# Redesigning an antibody Fv against glucose-inhibited division protein B

The target is glucose-inhibited division protein B from *Chromatocurvus halotolerans*, in a sequence that may be only one domain of it.

Target sequence: MRHAAIIVALLSLIACTGDNAADVTLAQLAAQQDDYAGRQVVVSGTLRSHPDPLHYWIEDDAYHRVELDFPGDLTGREGEPLTVRGRFRYQPDRGRSIKVVSLE

Starting design, numbered sequentially along VH and along VL: VH: EVQLVESGGGLVKPGGSLRLSCAASGFNVRSYVMSWVRQTPEKRLEWVATIFPGDGWKYFPDSVQGRFTISRDNAKNSLYLQMNSLRAEDTAVYYCARGSEDDSGDPIDSWGQGTTVTVSS VL: DIVMTQTPLSLSVTPGQPASISCKSSQSIVDYFGYTDLNWYLQKPGQSPQLLIYLVSNRASGVPDRFSGSGSGTDFTLKISRVEAEDVGVYYCLQELIGKYTFGGGTKVEIK

The predicted pose of the binder on its target:
Amino acid sequence: MRHAAIIVALLSLIACTGDNAADVTLAQLAAQQDDYAGRQVVVSGTLRSHPDPLHYWIEDDAYHRVELDFPGDLTGREGEPLTVRGRFRYQPDRGRSIKVVSLE
Amino acid sequence: EVQLVESGGGLVKPGGSLRLSCAASGFNVRSYVMSWVRQTPEKRLEWVATIFPGDGWKYFPDSVQGRFTISRDNAKNSLYLQMNSLRAEDTAVYYCARGSEDDSGDPIDSWGQGTTVTVSS
Amino acid sequence: DIVMTQTPLSLSVTPGQPASISCKSSQSIVDYFGYTDLNWYLQKPGQSPQLLIYLVSNRASGVPDRFSGSGSGTDFTLKISRVEAEDVGVYYCLQELIGKYTFGGGTKVEIK
């Protein structure tokens, strides 16, 4: 809605340097994926996985999701809240993902 | 302005050790994926170590696994490569390298001038 | 392990003429998310490598438009539409996967 759009626009203006990631929600990433593409973000959600092939994502209660391109091992952590920092990536044929650089 | 300055190279005998340092300025090493890349006398570029921010995930190729370690000191804004059990094939110019956080894709976008390591009897 | 093979090993080019450099991977380097982290670097004489192209085809900041990258899967190409004297050096392709890097063997470009 209009209030969410104002908040997202302010966050986009604040996050202008490579050392400062934008603090966002999964709902904001889903609603404004083109605006955030290529940017560093910090976002939280509940960790999920699927085994074939093994891959991970985080989701919120409304099932907004972002895939994790993750260098570490998250085995046994499914269901945990997780905060990730990394480069948000979006293309229509690839969906939403984060190239994770750290867990916060 | 981003700068990376390597030091600590030198002549060492096989089986010896060296510690390389990389002093960074113009950015905080704590926030970046940092790597060491070496260039052999034949001008081949070889990756030797990566360290991630946060948890500090560390990766090494098989050729140096177990012999090299990578670390950083965020207070000194510096990156280190500890090289043990050195071999003649480790002779190279060693570059400190920074991964980009501002572009799509995460290429190495900054390189230091390099420091020379020579492993010779 | 992925092997990146560059051809040719060297080029001698008349100024103003095009140049083309191939980089081939031993297997597909398209990741699970559909991205290909294939980059190109130029190392000018006496200098450190500098980024030219990232994600196959995107020019880095300040790189002239005479440089272009293309390719998919296993076959990648760097083209210089008109070689200039400042383009002399060794060109490397680089594949990145989760903080691990694999370089091609390099292609030396010189002016004849």

Every structure and every verdict on binding below was computed from structure predictions, and none was measured.

## Step 1: VH Asp106 to Leu and VL Tyr32 to Phe

The first parent, meaning the best design so far, was the starting design. In CDR-H3, VH Asp106 formed salt bridges with the target's Arg87 and Lys99. In CDR-L1, VL Tyr32 lay against the target's Pro53 and His55. Both were substituted together.

Predicted binding was essentially unchanged, and the parent stayed. Leu106 kept its contact with Lys99 but lost both salt bridges, while Phe32 held Pro53 and His55 as before. An aromatic ring seems to be enough for that VL contact, though the pairing hides what each substitution did alone.

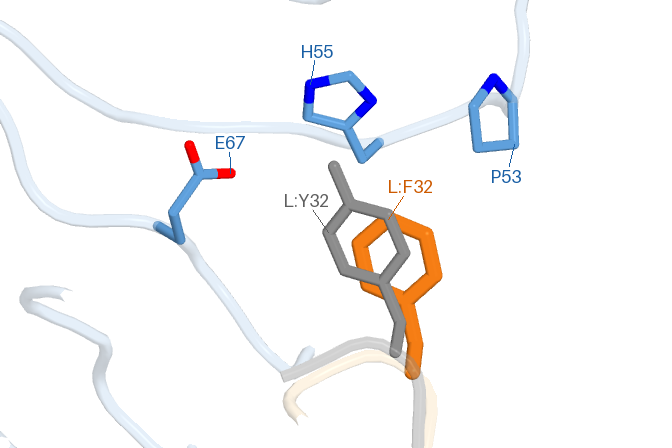
VL Tyr32 to Phe beside the target's Pro53, His55 and Glu67, with the old side chain in gray, the new one in orange and the target in blue. Dashes in these pictures mark polar contacts in a single prediction; the text follows the consensus of the predictions, so the two can differ.

## Step 2: VH Asp106 to Tyr and VL Tyr35 to Lys

Asp106 again gave up its place between Arg87 and Lys99, this time to tyrosine. In CDR-L1, VL Tyr35 rested on the target's Arg89 and hydrogen-bonded to the backbone of Tyr90. Lysine replaced it.

The variant ranked far lower than the parent and was dropped. The model could not settle on how it would bind, so there are no new contacts to read. One plausible reason is charge: a negative group was lost and a positive one added near a positively charged patch of the target.

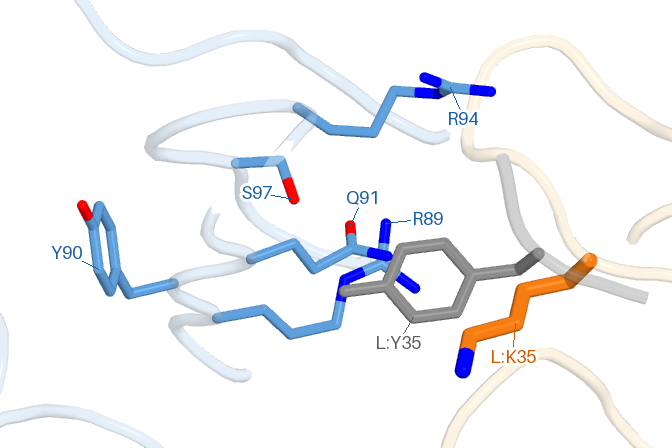
VL Tyr35 to Lys near the target's Arg89, Tyr90, Gln91, Arg94 and Ser97.

## Step 3: VL Phe33 to Tyr

VL Phe33, also in CDR-L1, nestled against the target's Glu67, Leu68, Asp69 and Ser97. Tyrosine keeps the ring and adds a hydroxyl.

As a predicted binder, the variant was on a par with the parent, which was kept. Tyr33 held all four neighbors and gained a hydrogen bond to the backbone of Leu68, while VH Glu101 lost its contact with the target's Gln40. The extra bond probably brought little net benefit.

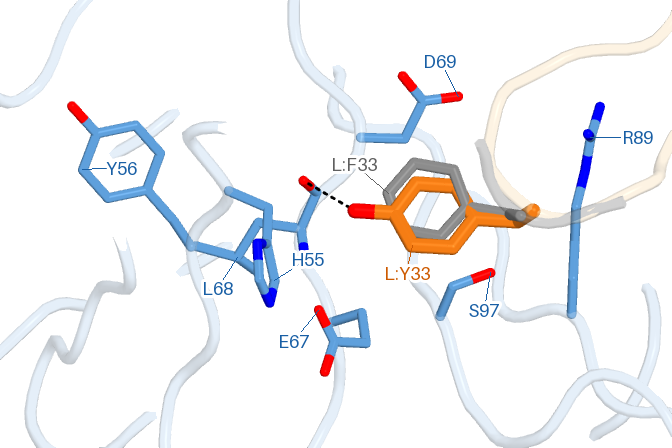
VL Phe33 to Tyr among the target's Glu67, Leu68, Asp69 and Ser97.

## Step 4: VH Glu101 to His and VH Ser104 to His

Both positions are in CDR-H3. Glu101 touched the target's Gln40 and formed a salt bridge with Arg85, while Ser104 only grazed Arg87. Each became histidine.

Predicted binding was much weaker, and the parent stood. Again the model gave no trustworthy placement. Histidine is polar and can carry a positive charge, which may suit these arginine-rich surroundings poorly, but the two substitutions cannot be separated.

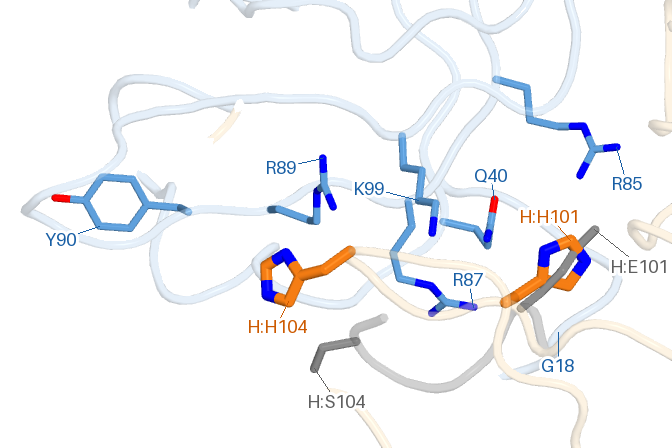
VH Glu101 to His and Ser104 to His near the target's Gln40, Arg85 and Arg87, with the variant laid onto the earlier design's pose.

## Step 5: VH Ser104 to Ala

Here Ser104, with its slight touch on the target's Arg87, was changed alone. Alanine removes only the hydroxyl.

The variant ranked level with the parent and was not carried forward. Ala104 grazed Arg87 just as serine had. Some bonds elsewhere disappeared, including the Glu101 salt bridge with Arg85, without a visible penalty. The serine hydroxyl was probably doing little.

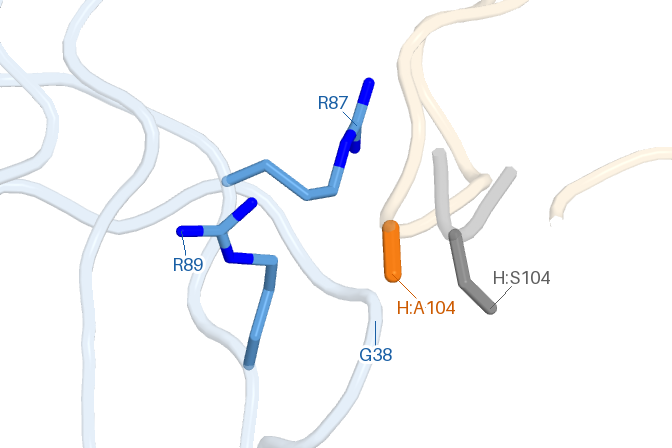
VH Ser104 to Ala near the target's Gly38, Arg87 and Arg89.

## Step 6: VH Pro53 to Ala and VH Glu101 to Leu

In CDR-H2, VH Pro53 sat against the target's Val101. In CDR-H3, Glu101 still had its contact with Gln40 and its salt bridge with Arg85. The first became alanine, the second leucine.

This was a better predicted binder, and it became the new parent. Ala53 made a backbone-to-backbone hydrogen bond with Val101 and also touched Ser102. Leu101 moved onto Val101, and its backbone bonded to Arg87. VH Asp55 gained a salt bridge with the target's Arg77. Greasy leucine against greasy valine is a sensible match, but the credit is shared.

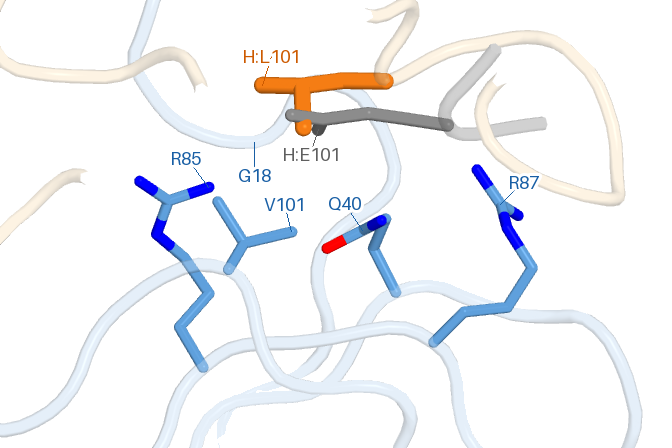
VH Glu101 to Leu near the target's Gln40, Arg85, Arg87 and Val101.

## Step 7: VH Gly26 to Val and VH Ser104 to Arg

VH Gly26, in CDR-H1, had no lasting contact with the target. Ser104 lightly touched Gly38 and Arg87. Valine and arginine took their places.

The variant ranked worse, so the parent remained. Val26 brushed the target's Cys16, and Arg104 found no stable partner. The backbone bonds from Leu101 and Asp103 to Arg87 were lost. Repulsion between Arg104 and the target's Arg87 may have contributed.

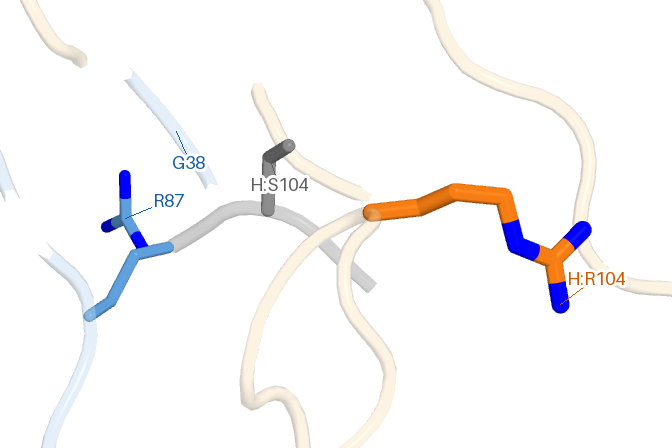
VH Ser104 to Arg near the target's Gly38 and Arg87.

## Step 8: VH Gly54 to Pro and VL Tyr32 to Phe

In CDR-H2, the backbone of VH Gly54 hydrogen-bonded to the target's Ser102. VL Tyr32 was now making a backbone hydrogen bond to Arg94. They became proline and phenylalanine.

Predicted binding was far weaker, and the parent was retained. Pro54 leaned on Leu103 without the bond to Ser102, and Phe32 settled on Pro53 and His55. Ala53 also lost its contact with Val101. Proline's stiffness may have disturbed this loop, though two changes were made at once.

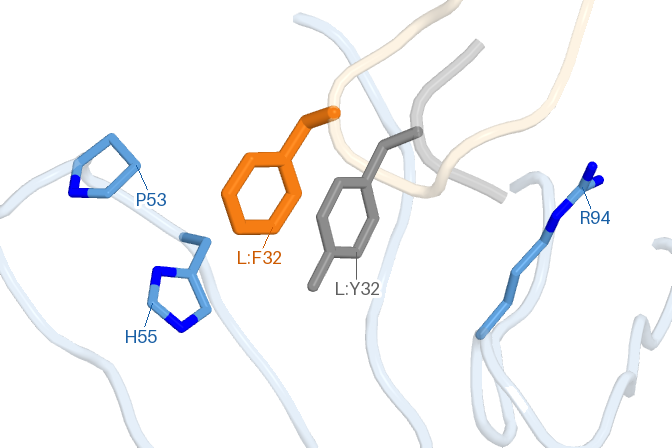
VL Tyr32 to Phe near the target's Pro53, His55 and Arg94.

## Step 9: VH Gly105 to Thr and VL Phe33 to Tyr

The backbone of VH Gly105, in CDR-H3, hydrogen-bonded to the target's Lys99. VL Phe33 lay on Glu67, Asp69 and Ser97. Threonine and tyrosine replaced them.

The result was a poorer predicted binder, and the parent held. Thr105 merely skimmed Arg87, with the Lys99 bond gone. Tyr33 kept its neighbors and again bonded to the backbone of Leu68. The tyrosine had been neutral alone in the earlier parent, so suspicion leans toward threonine, whose extra bulk may fit badly.

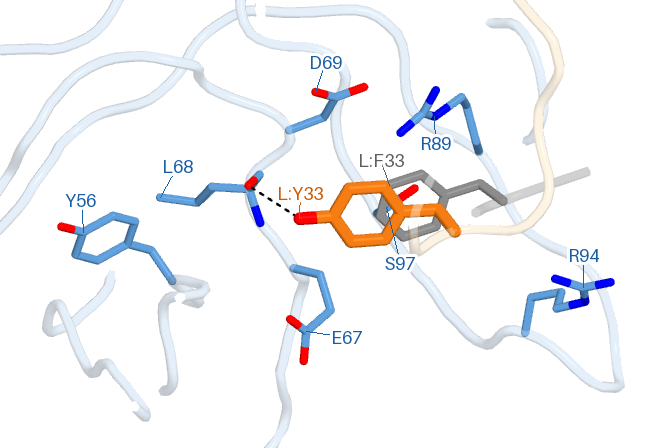
VL Phe33 to Tyr near the target's Glu67, Leu68, Asp69 and Ser97.

## Step 10: VH Asp106 to Tyr and VL Ile98 to Trp

Asp106 held a salt bridge with the target's Arg87. VL Ile98, in CDR-L3, sat against Pro71 and Lys99. Both were exchanged for large aromatic residues.

The variant ranked far worse, leaving the parent in place. Tyr106 gained contacts with Lys99, Val100 and Val101, plus a hydrogen bond to the backbone of Val100, while Trp98 only just reached Pro71. More contact did not mean a better prediction. Losing the negative charge opposite Arg87 is one possible cause.

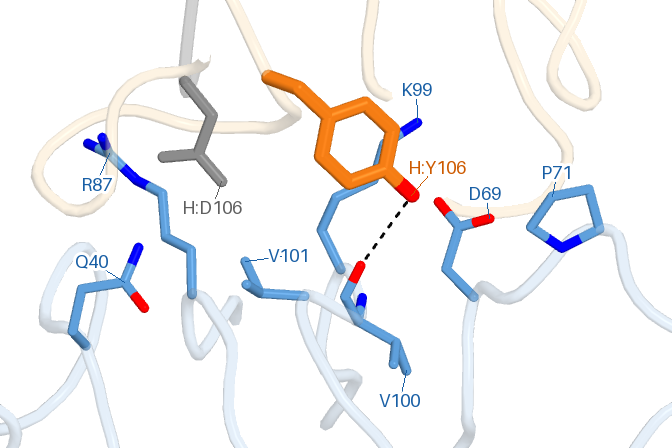
VH Asp106 to Tyr near the target's Arg87, Lys99, Val100 and Val101.

## Step 11: VL Tyr35 to Leu and VL Ile98 to Leu

VL Tyr35 touched the target's Arg89 and Gln91, and Ile98 still lay on Pro71 and Lys99. Both became leucine.

Predicted binding was weaker, and the parent was kept. Leu35 retained Arg89 but not Gln91, and Leu98 had only a faint contact with Pro71. VL Asp37 also lost its salt bridge with Arg89. Leucine lacks the aromatic ring that can sit well against arginine, which may matter at position 35.

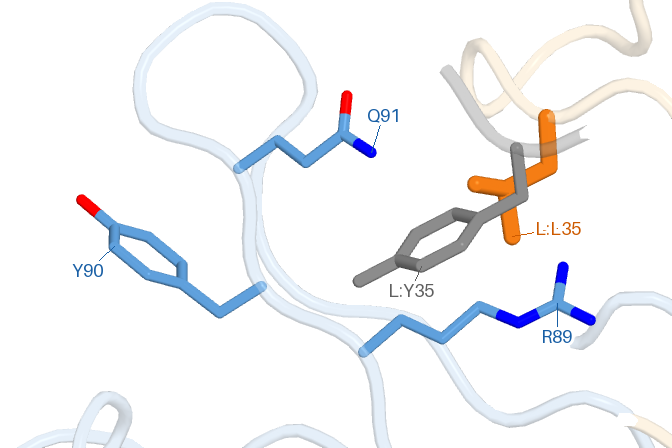
VL Tyr35 to Leu near the target's Arg89, Tyr90 and Gln91.

## Step 12: VH Asp106 to Glu and VL Tyr35 to Arg

Asp106, still paired with Arg87, became glutamate, which has the same charge on a longer side chain. Tyr35, on Arg89 and Gln91, became arginine.

The pair ranked lower than the parent, which stayed. Glu106 made no lasting contact with the target. Arg35 still lay on Arg89, but with its positive charge close to those of Arg87 and Arg89. That repulsion is a likely part of the problem.

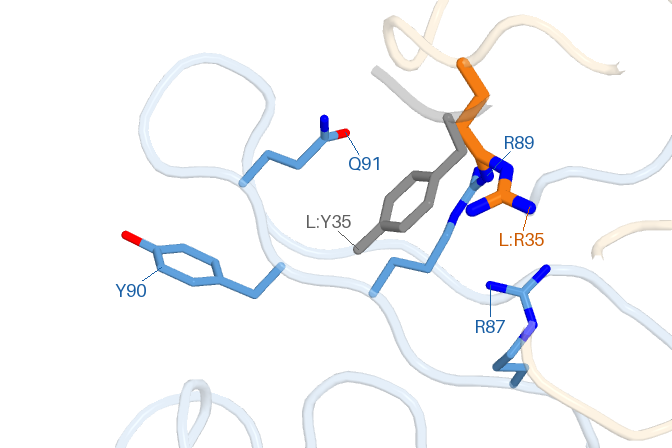
VL Tyr35 to Arg near the target's Arg87, Arg89 and Gln91.

## Step 13: VH Phe27 to Pro and VH Asp106 to Asn

VH Phe27, in CDR-H1, had no firm contact with the target, whereas Asp106 had its salt bridge with Arg87. They were changed to proline and asparagine.

This was a poorer predicted binder, and the parent was unchanged. Pro27 touched nothing either. Asn106 hydrogen-bonded to the target's Gln40 instead of pairing with Arg87. Asparagine is close to aspartate in size but uncharged, so the lost charge may have counted.

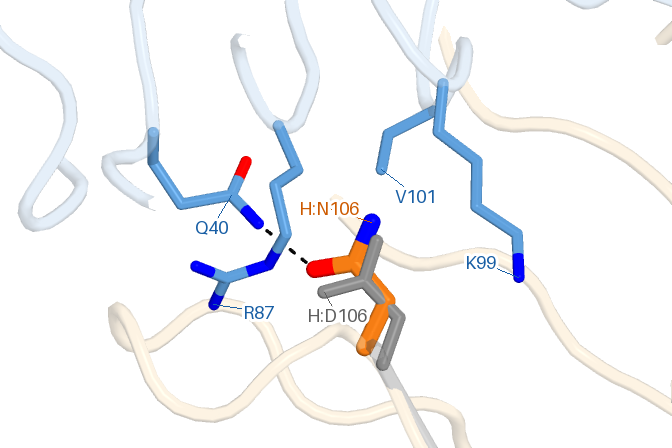
VH Asp106 to Asn near the target's Gln40, Arg87 and Lys99.

## Step 14: VH Tyr32 to Leu

VH Tyr32, in CDR-H1, had no steady partner on the target in this parent. It was changed alone, to leucine.

The variant ranked worse, and the parent carried on. Leu32 grazed Val101, while Leu101 lost both its contact with Val101 and its backbone bond to Arg87. VL Tyr32 picked up Pro53 and His55. The direct contacts do not explain why tyrosine was preferred.

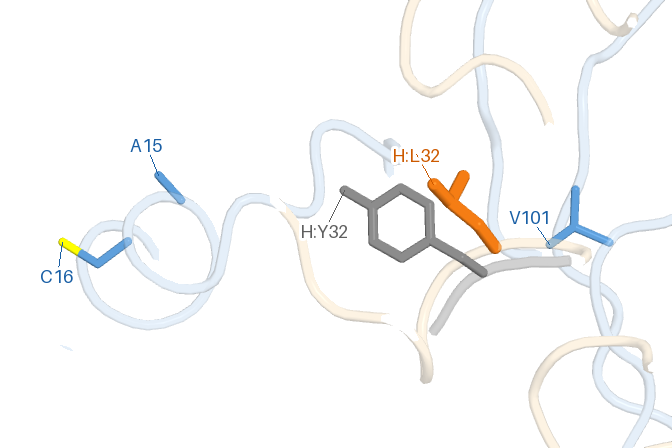
VH Tyr32 to Leu near the target's Ala15, Cys16 and Val101.

## Step 15: VH Gly54 to Pro and VH Asp106 to Gly

The backbone bond from Gly54 to Ser102 and the salt bridge from Asp106 to Arg87 were both at stake, as proline and glycine came in.

Predicted binding was again weaker than the parent's, so nothing was carried forward. Pro54 hardly met Ser102, and Gly106 hardly met Arg87. The Asp55 salt bridge with Arg77 vanished too. Glycine has no side chain to offer a charge, which may explain part of the drop.

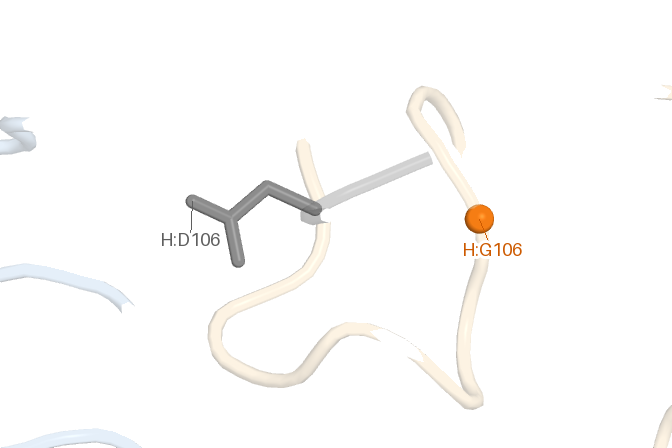
VH Asp106 to Gly, with the old binder laid onto the new pose and no target residue close enough to be drawn.

## Step 16: VH Asp103 to Val and VL Ile98 to Ala

In CDR-H3, VH Asp103 reached the target's Arg87 through its backbone. VL Ile98 lay on Pro71 and Lys99. Valine and alanine replaced them.

The variant ranked higher and became the new parent. Val103 kept the backbone bond to Arg87, and Ala98 made only slight contact with Pro71. VL Tyr32 regained Pro53 and His55, but the Asp55 salt bridge with Arg77 was lost. These mixed contacts do not clearly explain the gain, and neither substitution can claim it.

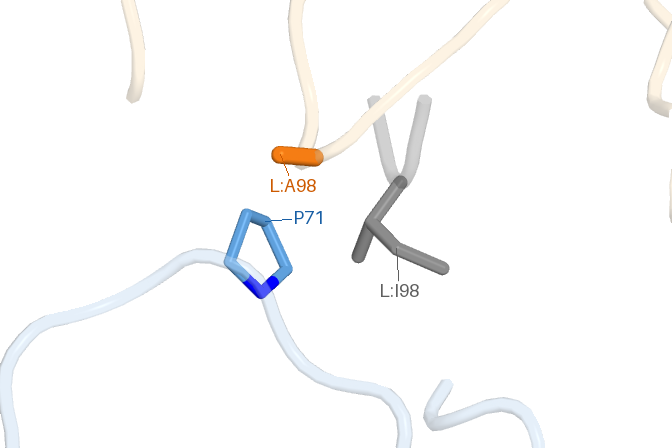
VL Ile98 to Ala near the target's Pro71, with the old binder laid onto the new pose.

## Step 17: VH Tyr59 to Glu

VH Tyr59, at the end of CDR-H2, rested on the target's Pro71. Glutamate replaced it, with no other change.

This single substitution gave stronger predicted binding and a new parent. Glu59 still touched Pro71, VH Trp57 lost its contact with Leu74, and Asp55 regained its salt bridge with Arg77. That recovered charge pair may account for some of the gain, since Glu59 made no new contact itself.

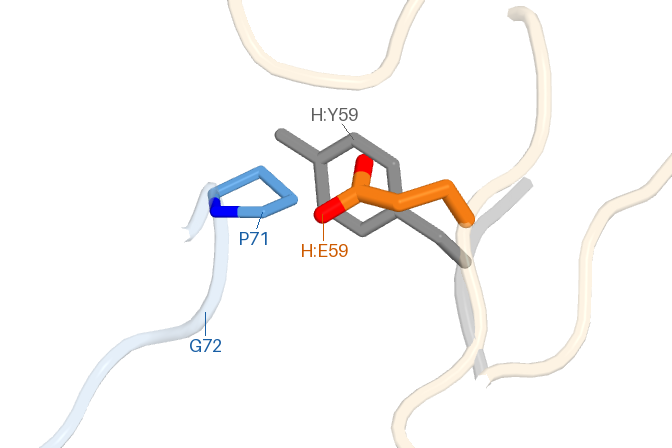
VH Tyr59 to Glu near the target's Pro71 and Gly72.

## Step 18: VH Asp102 to Pro and VL Tyr32 to Arg

VH Asp102, in CDR-H3, had a marginal contact with Arg87. VL Tyr32 lay on Pro53 and His55. They became proline and arginine.

The variant was a much poorer predicted binder, and the parent stayed. Pro102 moved onto the target's Gly18. Arg32 formed a salt bridge with Glu67 and kept His55 but lost Pro53. The Val103 backbone bond to Arg87 and the VL Asp37 salt bridge with Lys99 also disappeared. Stiff proline may have disturbed CDR-H3, though arginine's share is unknown.

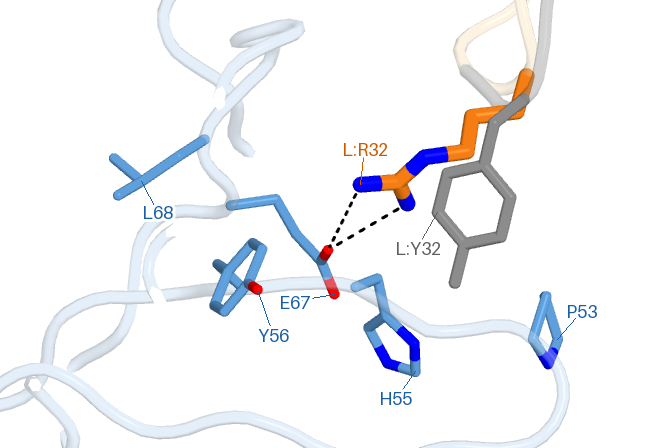
VL Tyr32 to Arg near the target's Pro53, His55 and Glu67.

## The final design

The best design was the one from step 17. It carries VH Pro53 to Ala, Tyr59 to Glu, Glu101 to Leu and Asp103 to Val, plus VL Ile98 to Ala. It ranked far better than the starting design in the predictions.

Final design: VH: EVQLVESGGGLVKPGGSLRLSCAASGFNVRSYVMSWVRQTPEKRLEWVATIFAGDGWKEFPDSVQGRFTISRDNAKNSLYLQMNSLRAEDTAVYYCARGSLDVSGDPIDSWGQGTTVTVSS VL: DIVMTQTPLSLSVTPGQPASISCKSSQSIVDYFGYTDLNWYLQKPGQSPQLLIYLVSNRASGVPDRFSGSGSGTDFTLKISRVEAEDVGVYYCLQELAGKYTFGGGTKVEIK

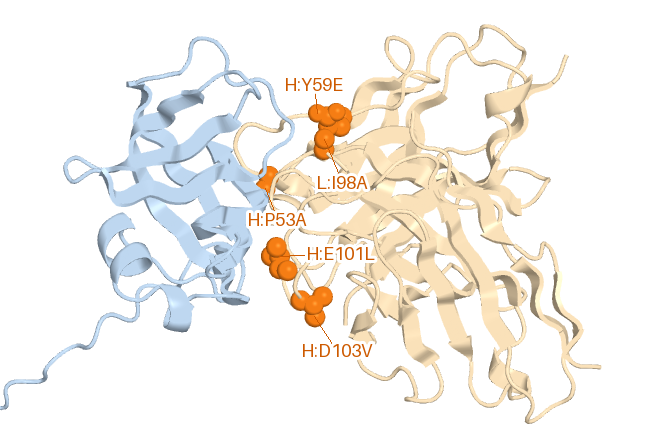
The whole final complex, with the target in pale blue, the binder in pale orange and the side chains that differ from the start as orange spheres.

## What this target wants from a binder

The predictions favor a CDR-H2 that lies close along the target. Small Ala53 and flexible Gly54 bond through their backbones to Val101 and Ser102, and both trials of proline at 54 ranked lower, each with a partner change. Phe52 and Trp57 cover the target's Phe70 and Gly72, though neither was tested. Asp55 pairs with Arg77, and glutamate is favored at 59.

In CDR-H3, leucine at 101 suits Val101, and Val103 reaches Arg87 through its backbone. Aspartate looks best at 106, facing Arg87 and Lys99: tyrosine, glutamate, asparagine and glycine all ranked lower, and only leucine broke even, in the first parent. Every one of those trials included a second substitution. Position 104 accepts alanine, while histidine and arginine appeared only in weaker pairs.

In VL, an aromatic residue at 32 suits Pro53 and His55, and Phe33 can become tyrosine at no clear cost. Tyr35 is favored beside Arg89, where lysine, arginine and leucine all came with losses. Asp37 and Glu96 pair with Lys99 but were never varied. Position 98 tolerates alanine.

Above all, the predictions advise against adding positive charge near Arg85, Arg87 and Arg89, and against stiff proline in the loops that depend on backbone bonds.